# Mutating an antibody Fv against a LytTR-type domain

Target, an HTH LytTR-type domain-containing protein from Oenococcus oeni: MKISFLSNNRLSENEVIVQVTAHDYSDNVNQLIAYIEEYKHFDQIISINVGNAIKFINQDSLVAIEVYGDELRFFSEKTAYTTRGRLYKTLEKLDRRFVQIARGTVININYLQSLEAGFSGNMTAIMKNDRKINVSRRYLINLKERLGL

Starting Fv: VH: EVQLLESGGGVVQPGGSLRLSCAASGFTFSTHTMNWVRQAPGRGLEWVSAIDVLDGPTYYADSVKGRFTISRDNSKNTLYLQMNSLRAEDTAVYYCAKLFSLVVQPGKIKPDVYWGQGTLVTVSS VL: DIVMTQSPLSLPVTPGEPASISCRSSQSVDLSNVFILLDWYLQKPGQSPQLLIYLGSKRASGVPDRFSGSGSGTDFTLKISRVEAEDVGVYYCMQLLQYPYTFGQGTRLEIK

Backbone model:
Amino acid sequence: MKISFLSNNRLSENEVIVQVTAHDYSDNVNQLIAYIEEYKHFDQIISINVGNAIKFINQDSLVAIEVYGDELRFFSEKTAYTTRGRLYKTLEKLDRRFVQIARGTVININYLQSLEAGFSGNMTAIMKNDRKINVSRRYLINLKERLGL
Amino acid sequence: EVQLLESGGGVVQPGGSLRLSCAASGFTFSTHTMNWVRQAPGRGLEWVSAIDVLDGPTYYADSVKGRFTISRDNSKNTLYLQMNSLRAEDTAVYYCAKLFSLVVQPGKIKPDVYWGQGTLVTVSS
Amino acid sequence: DIVMTQSPLSLPVTPGEPASISCRSSQSVDLSNVFILLDWYLQKPGQSPQLLIYLGSKRASGVPDRFSGSGSGTDFTLKISRVEAEDVGVYYCMQLLQYPYTFGQGTRLEIK
């Protein structure tokens, strides 16, 4: 097993990526992944599949998750990651800071700056990186409940 | 500290024009919907116009549509109202306002609602 | 346009007594039965309007707990449990469901 450190200043200061690359997903790879997931310093970690690799991403660094066809795009403050998957299954892995606000969009409420009203009662979520995301009416209740409104 | 400072009011004859300005500070101007609201002397409040976040669309009350134009310069943190074809019934104090915004803070949500002090427009012969 | 109708338009009150202001909208101001998009404002003499109540019932920062908002759909009430001299001014309800945003006519609260 080869281990290397790669400095990447495009990551947030507390963001760590661990990449496990192997010929196949074996019992030994599964045990290694389980050991990494049990590491207490990364209690907020989720895993995603990127090609033949598994990436571990800290939930604290995620701003939003969006659907693009049959793929999910995970946005951090500086970078994005793409994997195949279903949004609802991904949301089940995430803690309470993540809320679905549209059919294909989940946000981290810790990166929510404000809610703005628009034409005909539409709401817009303004993220701390000044990104504008429309809140679908079907998903307003999720946002209300998560914000304690 | 959030501040909204209106200027450009004055006395003008019917059919004349004025341009109102509102200098904004203490918040990220470009990410908020901005409004003009007016109040005729001794009368209630009347919403006049809004401009959406960033470079979003504009909206007008029927009483001013076609005569007034709202705009914003996000690089100068300034809201404008160009008022043309002024009528006596346009006489009012004009307020710059940030009306509906809910700001997210740790453990709580707060309304982020601010009004300027207003600028008087008088339309008389 | 959503018409907002306030009652009463004039409200003389003895200090220490309660006050109640009604606001009725011509149509529901509930966004998808999730958010009540109704605000209450106080405009004190010579001042700009100041927010008292938002989302139908929530007190704005610094607003005393003697102020309360209630209601849903088309019928809303602002209550002041014990009126104080500083409460003098004109009270407006406002809907924010859709443009044009519209205000009630105002209720002038005065001390007897």
């Amino acid at each position: 097993m080869k281990i290397s450190f790669l400095s990447n200043n495009r990551l947030s200061e507390n963001e760590v990526i661990v990449q496990v690359t192997a010929h196949d997903y074996s019992d030994n790879v599964n045990q290694l992944i389980a050991y990494i997931e049990e590491y207490k310093h990364f209690d907020q970690i989720i895993s995603i599949n990127v090609g033949n690799a598994i990436k571990f991403i800290n939930q604290d660094s995620l701003v939003a998750i969006e659907v693009y066809g049959d793929e999910l795009r995970f946005f951090s403050e500086k970078t994005a990651y793409t994997t195949r998957g279903r949004l609802y299954k991904t949301l089940e892995k995430l803690d309470r800071r993540f809320v679905q606000i549209a059919r294909g969009t989940v946000i981290n409420i810790n990166y929510l700056q404000s809610l703005e009203a628009g034409f005909s009662g539409n709401m817009t979520a303004i993220m701390k990186n000044d990104r504008k995301i429309n809140v679908s009416r079907r998903y307003l209740i999720n946002l209300k409940e998560r914000l304690g409104l | 500290e959030v501040q909204l400072l209106e200027s450009g009011g004055g006395v003008v004859q019917p059919g004349g024009s004025l341009r109102l300005s509102c200098a904004a500070s203490g918040f990220t101007f470009s990410t908020h919907t901005m409004n003009w609201v007016r109040q005729a002397p001794g009368r209630g409040l009347e919403w006049v116009s809004a401009i959406d976040v960033l470079d979003g669309p504009t909206y007008y009350a029927d009483s001013v549509k076609g005569r007034f134009t709202i705009s914003r310069d996000n690089s100068k943190n300034t809201l404008y109202l160009q008022m043309n074809s002024l009528r006596a019934e346009d006489t009012a104090v004009y307020y710059c306002a940030k009306l509906f915004s809910l700001v997210v803070q740790p453990g709580k949500i707060k309304p982020d609602v601010y009004w300027g002090q207003g600028t008087l427009v008088t339309v008389s012969s | 346009d959503i018409v907002m109708t306030q009652s009463p338009l004039s409200l003389p009150v003895t200090p220490g007594e309660p006050a109640s202001i009604s606001c009725r909208s011509s149509q529901s101001v509930d966004l998808s039965n999730v958010f009540i998009l109704l605000d209450w404002y106080l405009q004190k003499p010579g001042q700009s309007p100041q927010l008292l109540i938002y989302l139908g019932s929530k007190r704005a920062s610094g607003v005393p707990d003697r102020f309360s908002g209630s209601g849903s759909g088309t019928d809303f009430t602002l209550k002041i449990s014990r009126v104080e001299a500083e409460d003098v001014g004109v009270y407006y309800c406002m809907q924010l469901l859709q443009y044009p945003y519209t205000f009630g006519q105002g209720t002038r609260l005065e001390i007897k």

The site comprised the target strand around Gln113 to Ala117, the loop carrying Phe119, and a largely hydrophobic surface including Met123, Leu140, Leu147 and Leu149. Binder residues are labelled VH or VL and numbered sequentially along each chain; unlabelled residues are the target's.

Each mutant was built on the template, the best design up to that point. All structures and binding effects were computed rather than measured, and may be mistaken.

## Mutant 1

Lysine in place of VH His32, with arginine in place of VH Asp55, was evaluated for binding, and the prediction was favorable. The histidine had hydrogen-bonded to Glu116; the lysine formed a salt bridge with it and a hydrogen bond to Ser114. VH position 55 made no steady contact either way, so charge pairing was a plausible, though unisolated, cause. Both mutations entered the template.

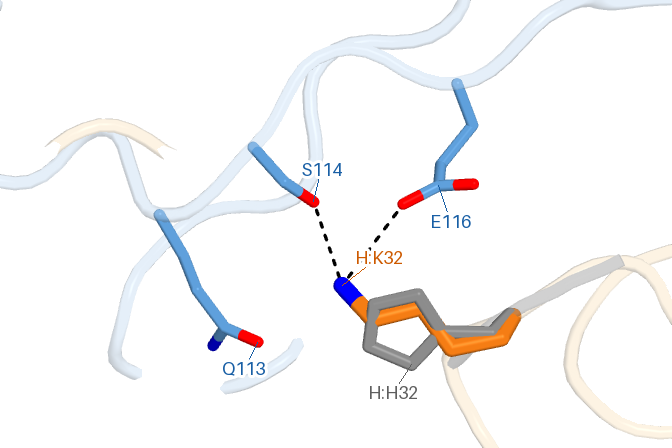
Lysine (orange) in place of VH His32 (gray), with target Gln113, Ser114 and Glu116 in blue. Here and below, any dashes link polar atoms that lie close in one sampled model; the text follows the consensus of the predictions, so the two can differ.

## Mutant 2

The binder with methionine in place of VH Leu102 and alanine in place of VL Leu97 was a weaker predicted hit than the template. Methionine kept the backbone hydrogen bond to Leu115 and added packing there, while alanine lost the backbone bond to Gly121. Neither mutation could be singled out.

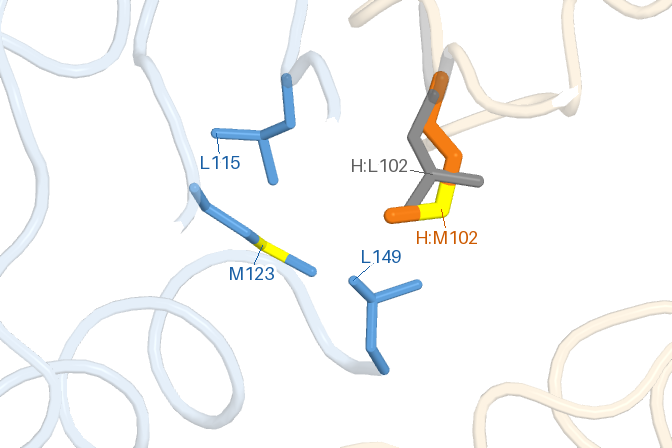
Methionine in place of VH Leu102, with target Leu115, Met123 and Leu149.

## Mutant 3

Tryptophan in place of VH Val53, phenylalanine in place of VH Ile109 and glutamate in place of VL Leu97 probably loosened binding, as modelled. All three positions kept their partners: respectively Lys132, Leu147 with Leu149, and Gly121. The cost may have been indirect, since VH Lys32 lost its bonds to Ser114 and Glu116, although VH Thr33 gained hydrogen bonds to Glu116.

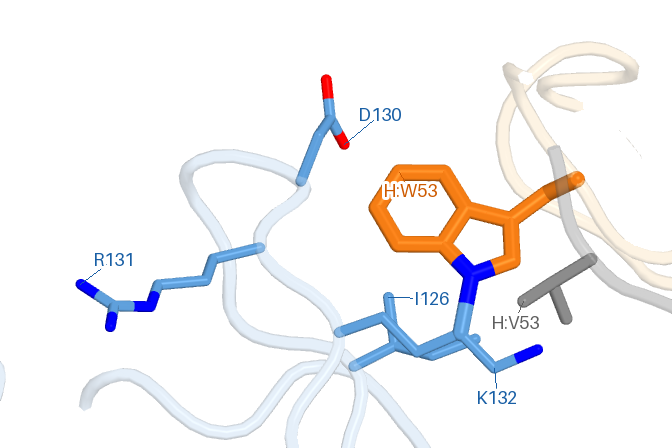
Tryptophan in place of VH Val53, with target Ile126, Asp130 and Lys132.

## Mutant 4

For valine in place of VH Thr33 and tyrosine in place of VL Phe35, the computed result was much weaker binding. Valine, like threonine, only grazed Glu116 and Ala117. Tyrosine kept the ring's contacts with Met123, Leu140, Lys144 and Leu149, while VH Lys32 lost its Ser114 bond. Burying a hydroxyl among hydrophobic groups may have been costly, but the contacts did not explain so large a drop.

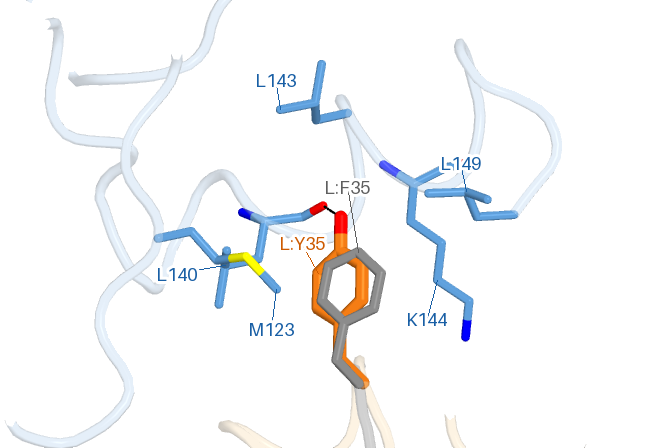
Tyrosine in place of VL Phe35, with target Met123, Leu140, Lys144 and Leu149.

## Mutant 5

With threonine in place of VL Ser32 and isoleucine in place of VL Val34, binding was expected to stay about flat. Threonine settled against Arg137, while isoleucine kept the valine's packing but lost its backbone hydrogen bond to Lys144. VL Tyr99 also left Phe119. Gains and losses may have cancelled, and the template stood.

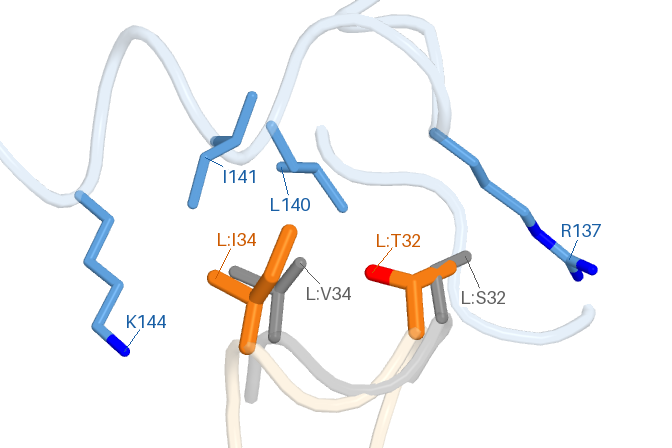
Isoleucine in place of VL Val34 and threonine in place of VL Ser32, with target Arg137, Leu140, Ile141 and Lys144.

## Mutant 6

In the mutant with glycine in place of VL Ser32 and isoleucine in place of VL Leu97, the predicted hold was essentially unchanged. Glycine, like serine, only brushed Arg137 and Leu140. Isoleucine lost the backbone bond to Gly121, suggesting that this bond was dispensable. Neither mutation was kept.

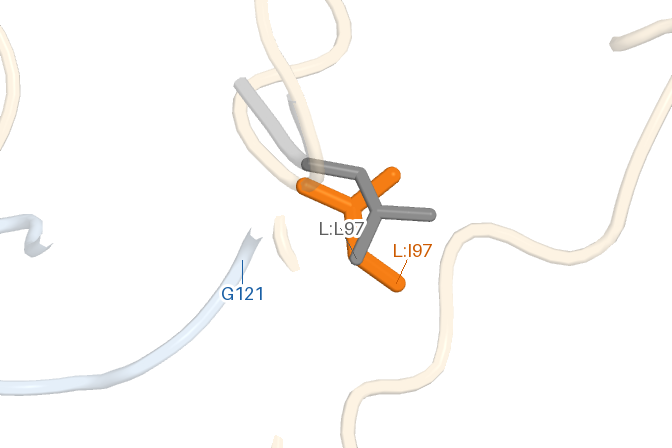
Isoleucine in place of VL Leu97, with target Gly121.

## Mutant 7

Arginine in place of VH Ser101, glycine in place of VL Ser32 and leucine in place of VL Phe35 drew an unfavorable prediction. Where serine had hydrogen-bonded to Glu116, arginine formed a salt bridge and also bonded to Ser114, but VH Lys32 lost those same interactions. Leucine retained Leu140 and Leu149 without reaching Met123 or Lys144. The mutant apparently swapped one cation for another while giving up packing.

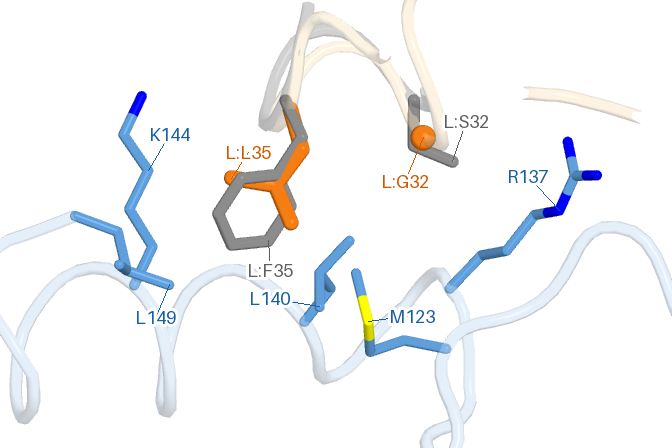
Leucine in place of VL Phe35 and glycine in place of VL Ser32, with target Met123, Arg137, Leu140 and Lys144.

## Mutant 8

The binder with threonine in place of VH Val103 and isoleucine in place of both VH Val104 and VL Val34 was a weaker computed hit. Threonine remained marginal beside Gln113 and Ser114. VH Ile104 kept the packing against Leu112, Gln113 and Leu147 and the backbone bond to Gln113, and VL Ile34 also preserved its contacts. The decline went unexplained.

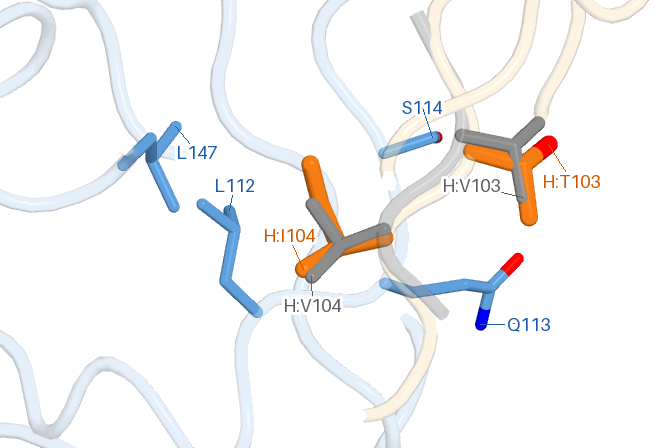
Isoleucine in place of VH Val104 and threonine in place of VH Val103, with target Leu112, Gln113, Ser114 and Leu147.

## Mutant 9

Leucine in place of VH Phe100, lysine in place of VL Ser32 and phenylalanine in place of VL Leu37 probably left binding about as tight, as modelled. Leucine gave up the ring's packing against Glu116, Ala117 and Met123, and lysine found no steady partner. The new VL ring reached Met123, perhaps compensating. The template was retained.

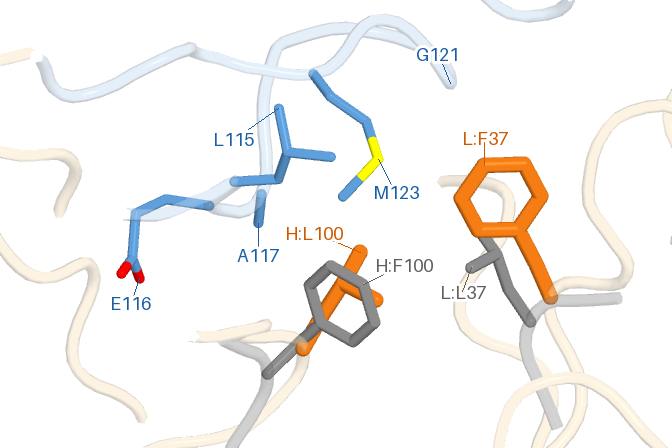
Leucine in place of VH Phe100 and phenylalanine in place of VL Leu37, with target Glu116, Ala117 and Met123.

## Mutant 10

For glycine in place of VH Ser101, alanine in place of VL Ser32 and proline in place of VL Tyr99, the computed result was tighter binding. Glycine lost the serine's hydrogen bond to Glu116, which now paired with VH Lys98 despite also lying near the negative VH Asp112. Alanine stayed peripheral, and proline kept the contact with Phe119. Removing the serine side chain may have made room for the salt bridge, but this was not tested alone. All three mutations were carried forward.

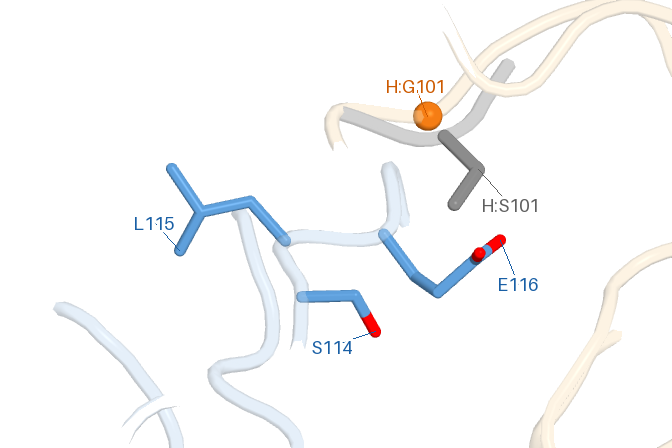
Glycine in place of VH Ser101, with target Ser114, Leu115 and Glu116.

## Mutant 11

With tryptophan in place of VH Leu102, phenylalanine in place of VH Val104 and proline in place of VL Tyr101, binding was expected to fall sharply. Both new rings kept the backbone bonds and reached further, tryptophan to Met123 and Leu149, phenylalanine to Ser114 and Leu115. Proline still touched Phe119, but VH Asp52 lost its hydrogen bond and packing there. Added bulk or the proline may have distorted the fit.

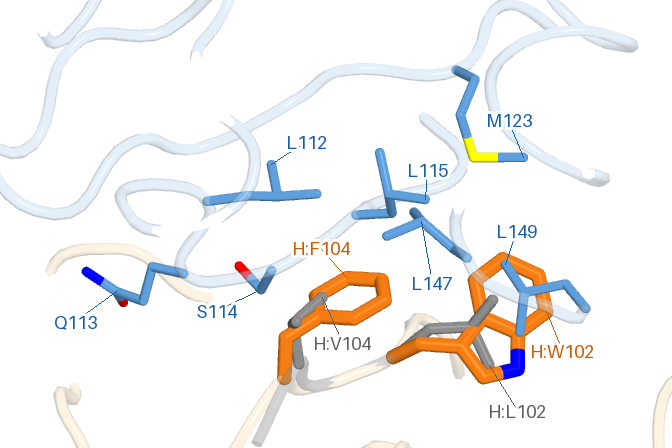
Phenylalanine in place of VH Val104 and tryptophan in place of VH Leu102, with target Leu112, Leu115, Met123 and Leu149.

## Mutant 12

In the mutant with serine in place of both VH Ala50 and VH Gly101, and glutamate in place of VL Phe35, the predicted hold was far weaker. VH Ser50 still touched Phe119, and VH Ser101 regained its Glu116 bond. Glutamate formed a salt bridge with Lys144 but abandoned Leu140 and Leu149, plausibly a poor trade on a hydrophobic surface.

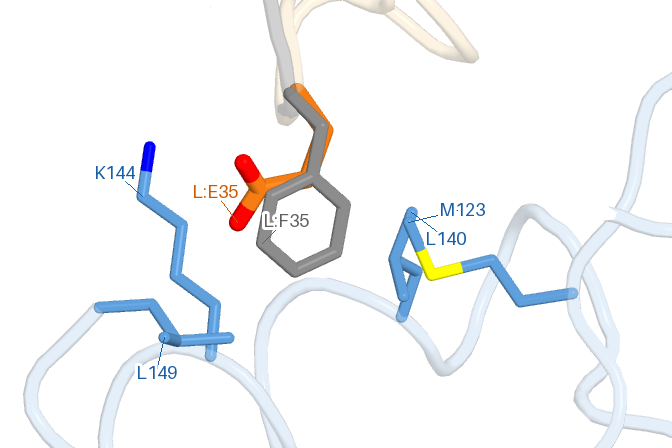
Glutamate in place of VL Phe35, with target Met123, Leu140, Lys144 and Leu149.

## Mutant 13

Leucine in place of VH Thr33 and arginine in place of VH Asp112 were evaluated together, and the prediction was unfavorable. Leucine kept the contact with Phe119. Arginine turned a repulsion with Glu116 into a salt bridge, but VH Lys32 lost its own bridge, and VH Thr31 left Ile126 and Asp130. The cations seemed again to compete.

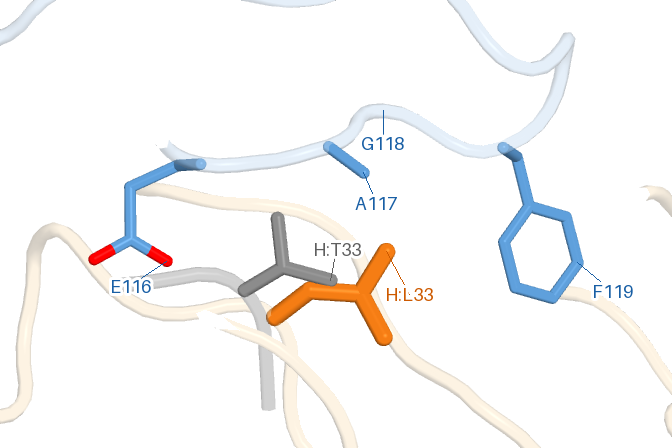
Leucine in place of VH Thr33, with target Glu116, Ala117 and Phe119.

## Mutant 14

The binder with phenylalanine in place of VH Val53, isoleucine in place of VH Tyr59 and lysine in place of VH Val103 was a stronger predicted hit. Phenylalanine kept the valine's contact with Glu116 and added Thr124. Isoleucine still met Phe119, and lysine only skimmed Gln113 and Ser114. The ring's wider reach may have outweighed packing lost at VH Thr31 and VH Val104, though it was not isolated. All three joined the template.

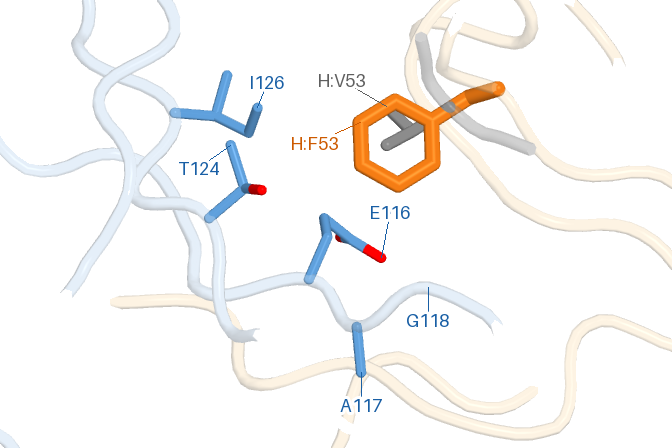
Phenylalanine in place of VH Val53, with target Glu116, Thr124 and Ile126.

## Mutant 15

Leucine in place of VH Pro57, arginine in place of VH Leu102 and tyrosine in place of VH Val104 probably weakened binding, as modelled. Leucine preserved the contact with Phe119. Arginine kept its backbone bond but stopped packing against Leu115, while tyrosine traded packing against Gln113 for target Ile109 and Leu147. The loop gained backbone bonds to Leu147 and Gly148, but VH Phe100 left Glu116 and Met123, suggesting a costly shift.

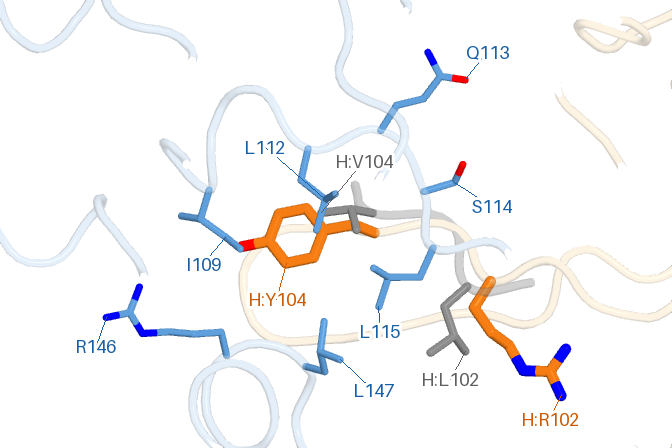
Tyrosine in place of VH Val104 and arginine in place of VH Leu102, with target Ile109, Leu112, Leu115 and Leu147.

## Mutant 16

For glutamate in place of both VH Gly101 and VL Leu31, with phenylalanine in place of VH Val104, the computed result was much weaker binding. VH Glu101 bonded to Ser114, but VH Lys98 lost its bridge to Glu116. VL Glu31 paired with Arg137, giving up the leucine's contacts with Gly121, Met123 and Leu140. Phenylalanine reached Leu115 as VH Leu102 stopped packing there. The new contacts apparently could not repay these losses.

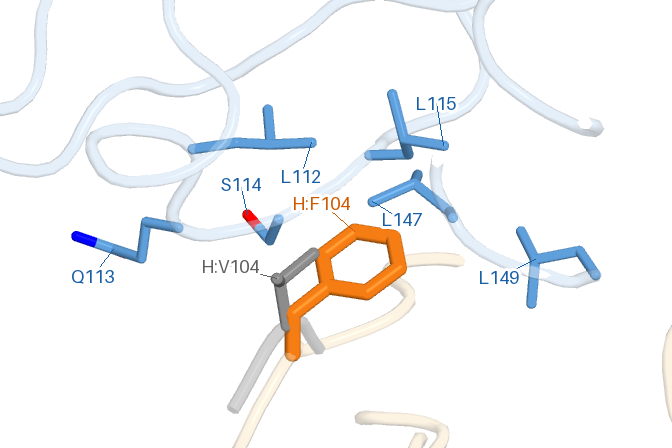
Phenylalanine in place of VH Val104, with target Leu112, Ser114, Leu115 and Leu147.

## The final design and the target's preferences

Mutant 14 was the best design, predicted to bind far better than the start, with a confidently modelled interface. It carried VH Lys32, Phe53, Arg55, Ile59, Gly101 and Lys103, plus VL Ala32 and Pro99.

Final Fv: VH: EVQLLESGGGVVQPGGSLRLSCAASGFTFSTKTMNWVRQAPGRGLEWVSAIDFLRGPTIYADSVKGRFTISRDNSKNTLYLQMNSLRAEDTAVYYCAKLFGLKVQPGKIKPDVYWGQGTLVTVSS VL: DIVMTQSPLSLPVTPGEPASISCRSSQSVDLANVFILLDWYLQKPGQSPQLLIYLGSKRASGVPDRFSGSGSGTDFTLKISRVEAEDVGVYYCMQLLQPPYTFGQGTRLEIK

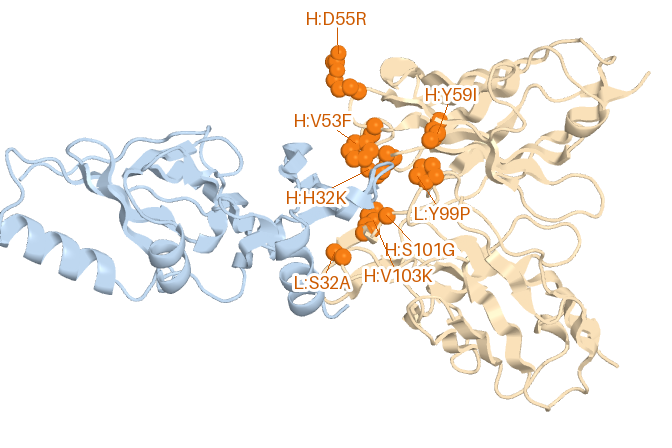
The final complex, with the target pale blue, the binder pale orange and side chains differing from the start as orange spheres.

Because mutations always came in groups, preferences at single positions remained inferences. Along the target strand, the predictions favored modest aliphatic side chains at VH Leu102 and VH Val104, whose backbones bonded to Leu115 and Gln113. On the hydrophobic surface they favored nonpolar cover from VL Leu31, VL Val34, VH Ile109 and especially the plain ring of VL Phe35.

Around Glu116, they favored lysines at VH 32 and 98, glycine at VH 101 and phenylalanine at VH 53; in the final model, VH Lys98 made the salt bridge while VH Lys32 packed alongside. Phe119 was enclosed by small and medium side chains at VH 33, 50, 52, 57 and 59 and VL 99.

The predictions disfavored mutants that enlarged VH 102 or 104, replaced VL Phe35 or VH Thr33, set competing arginines beside Glu116, or traded hydrophobic packing for a salt bridge.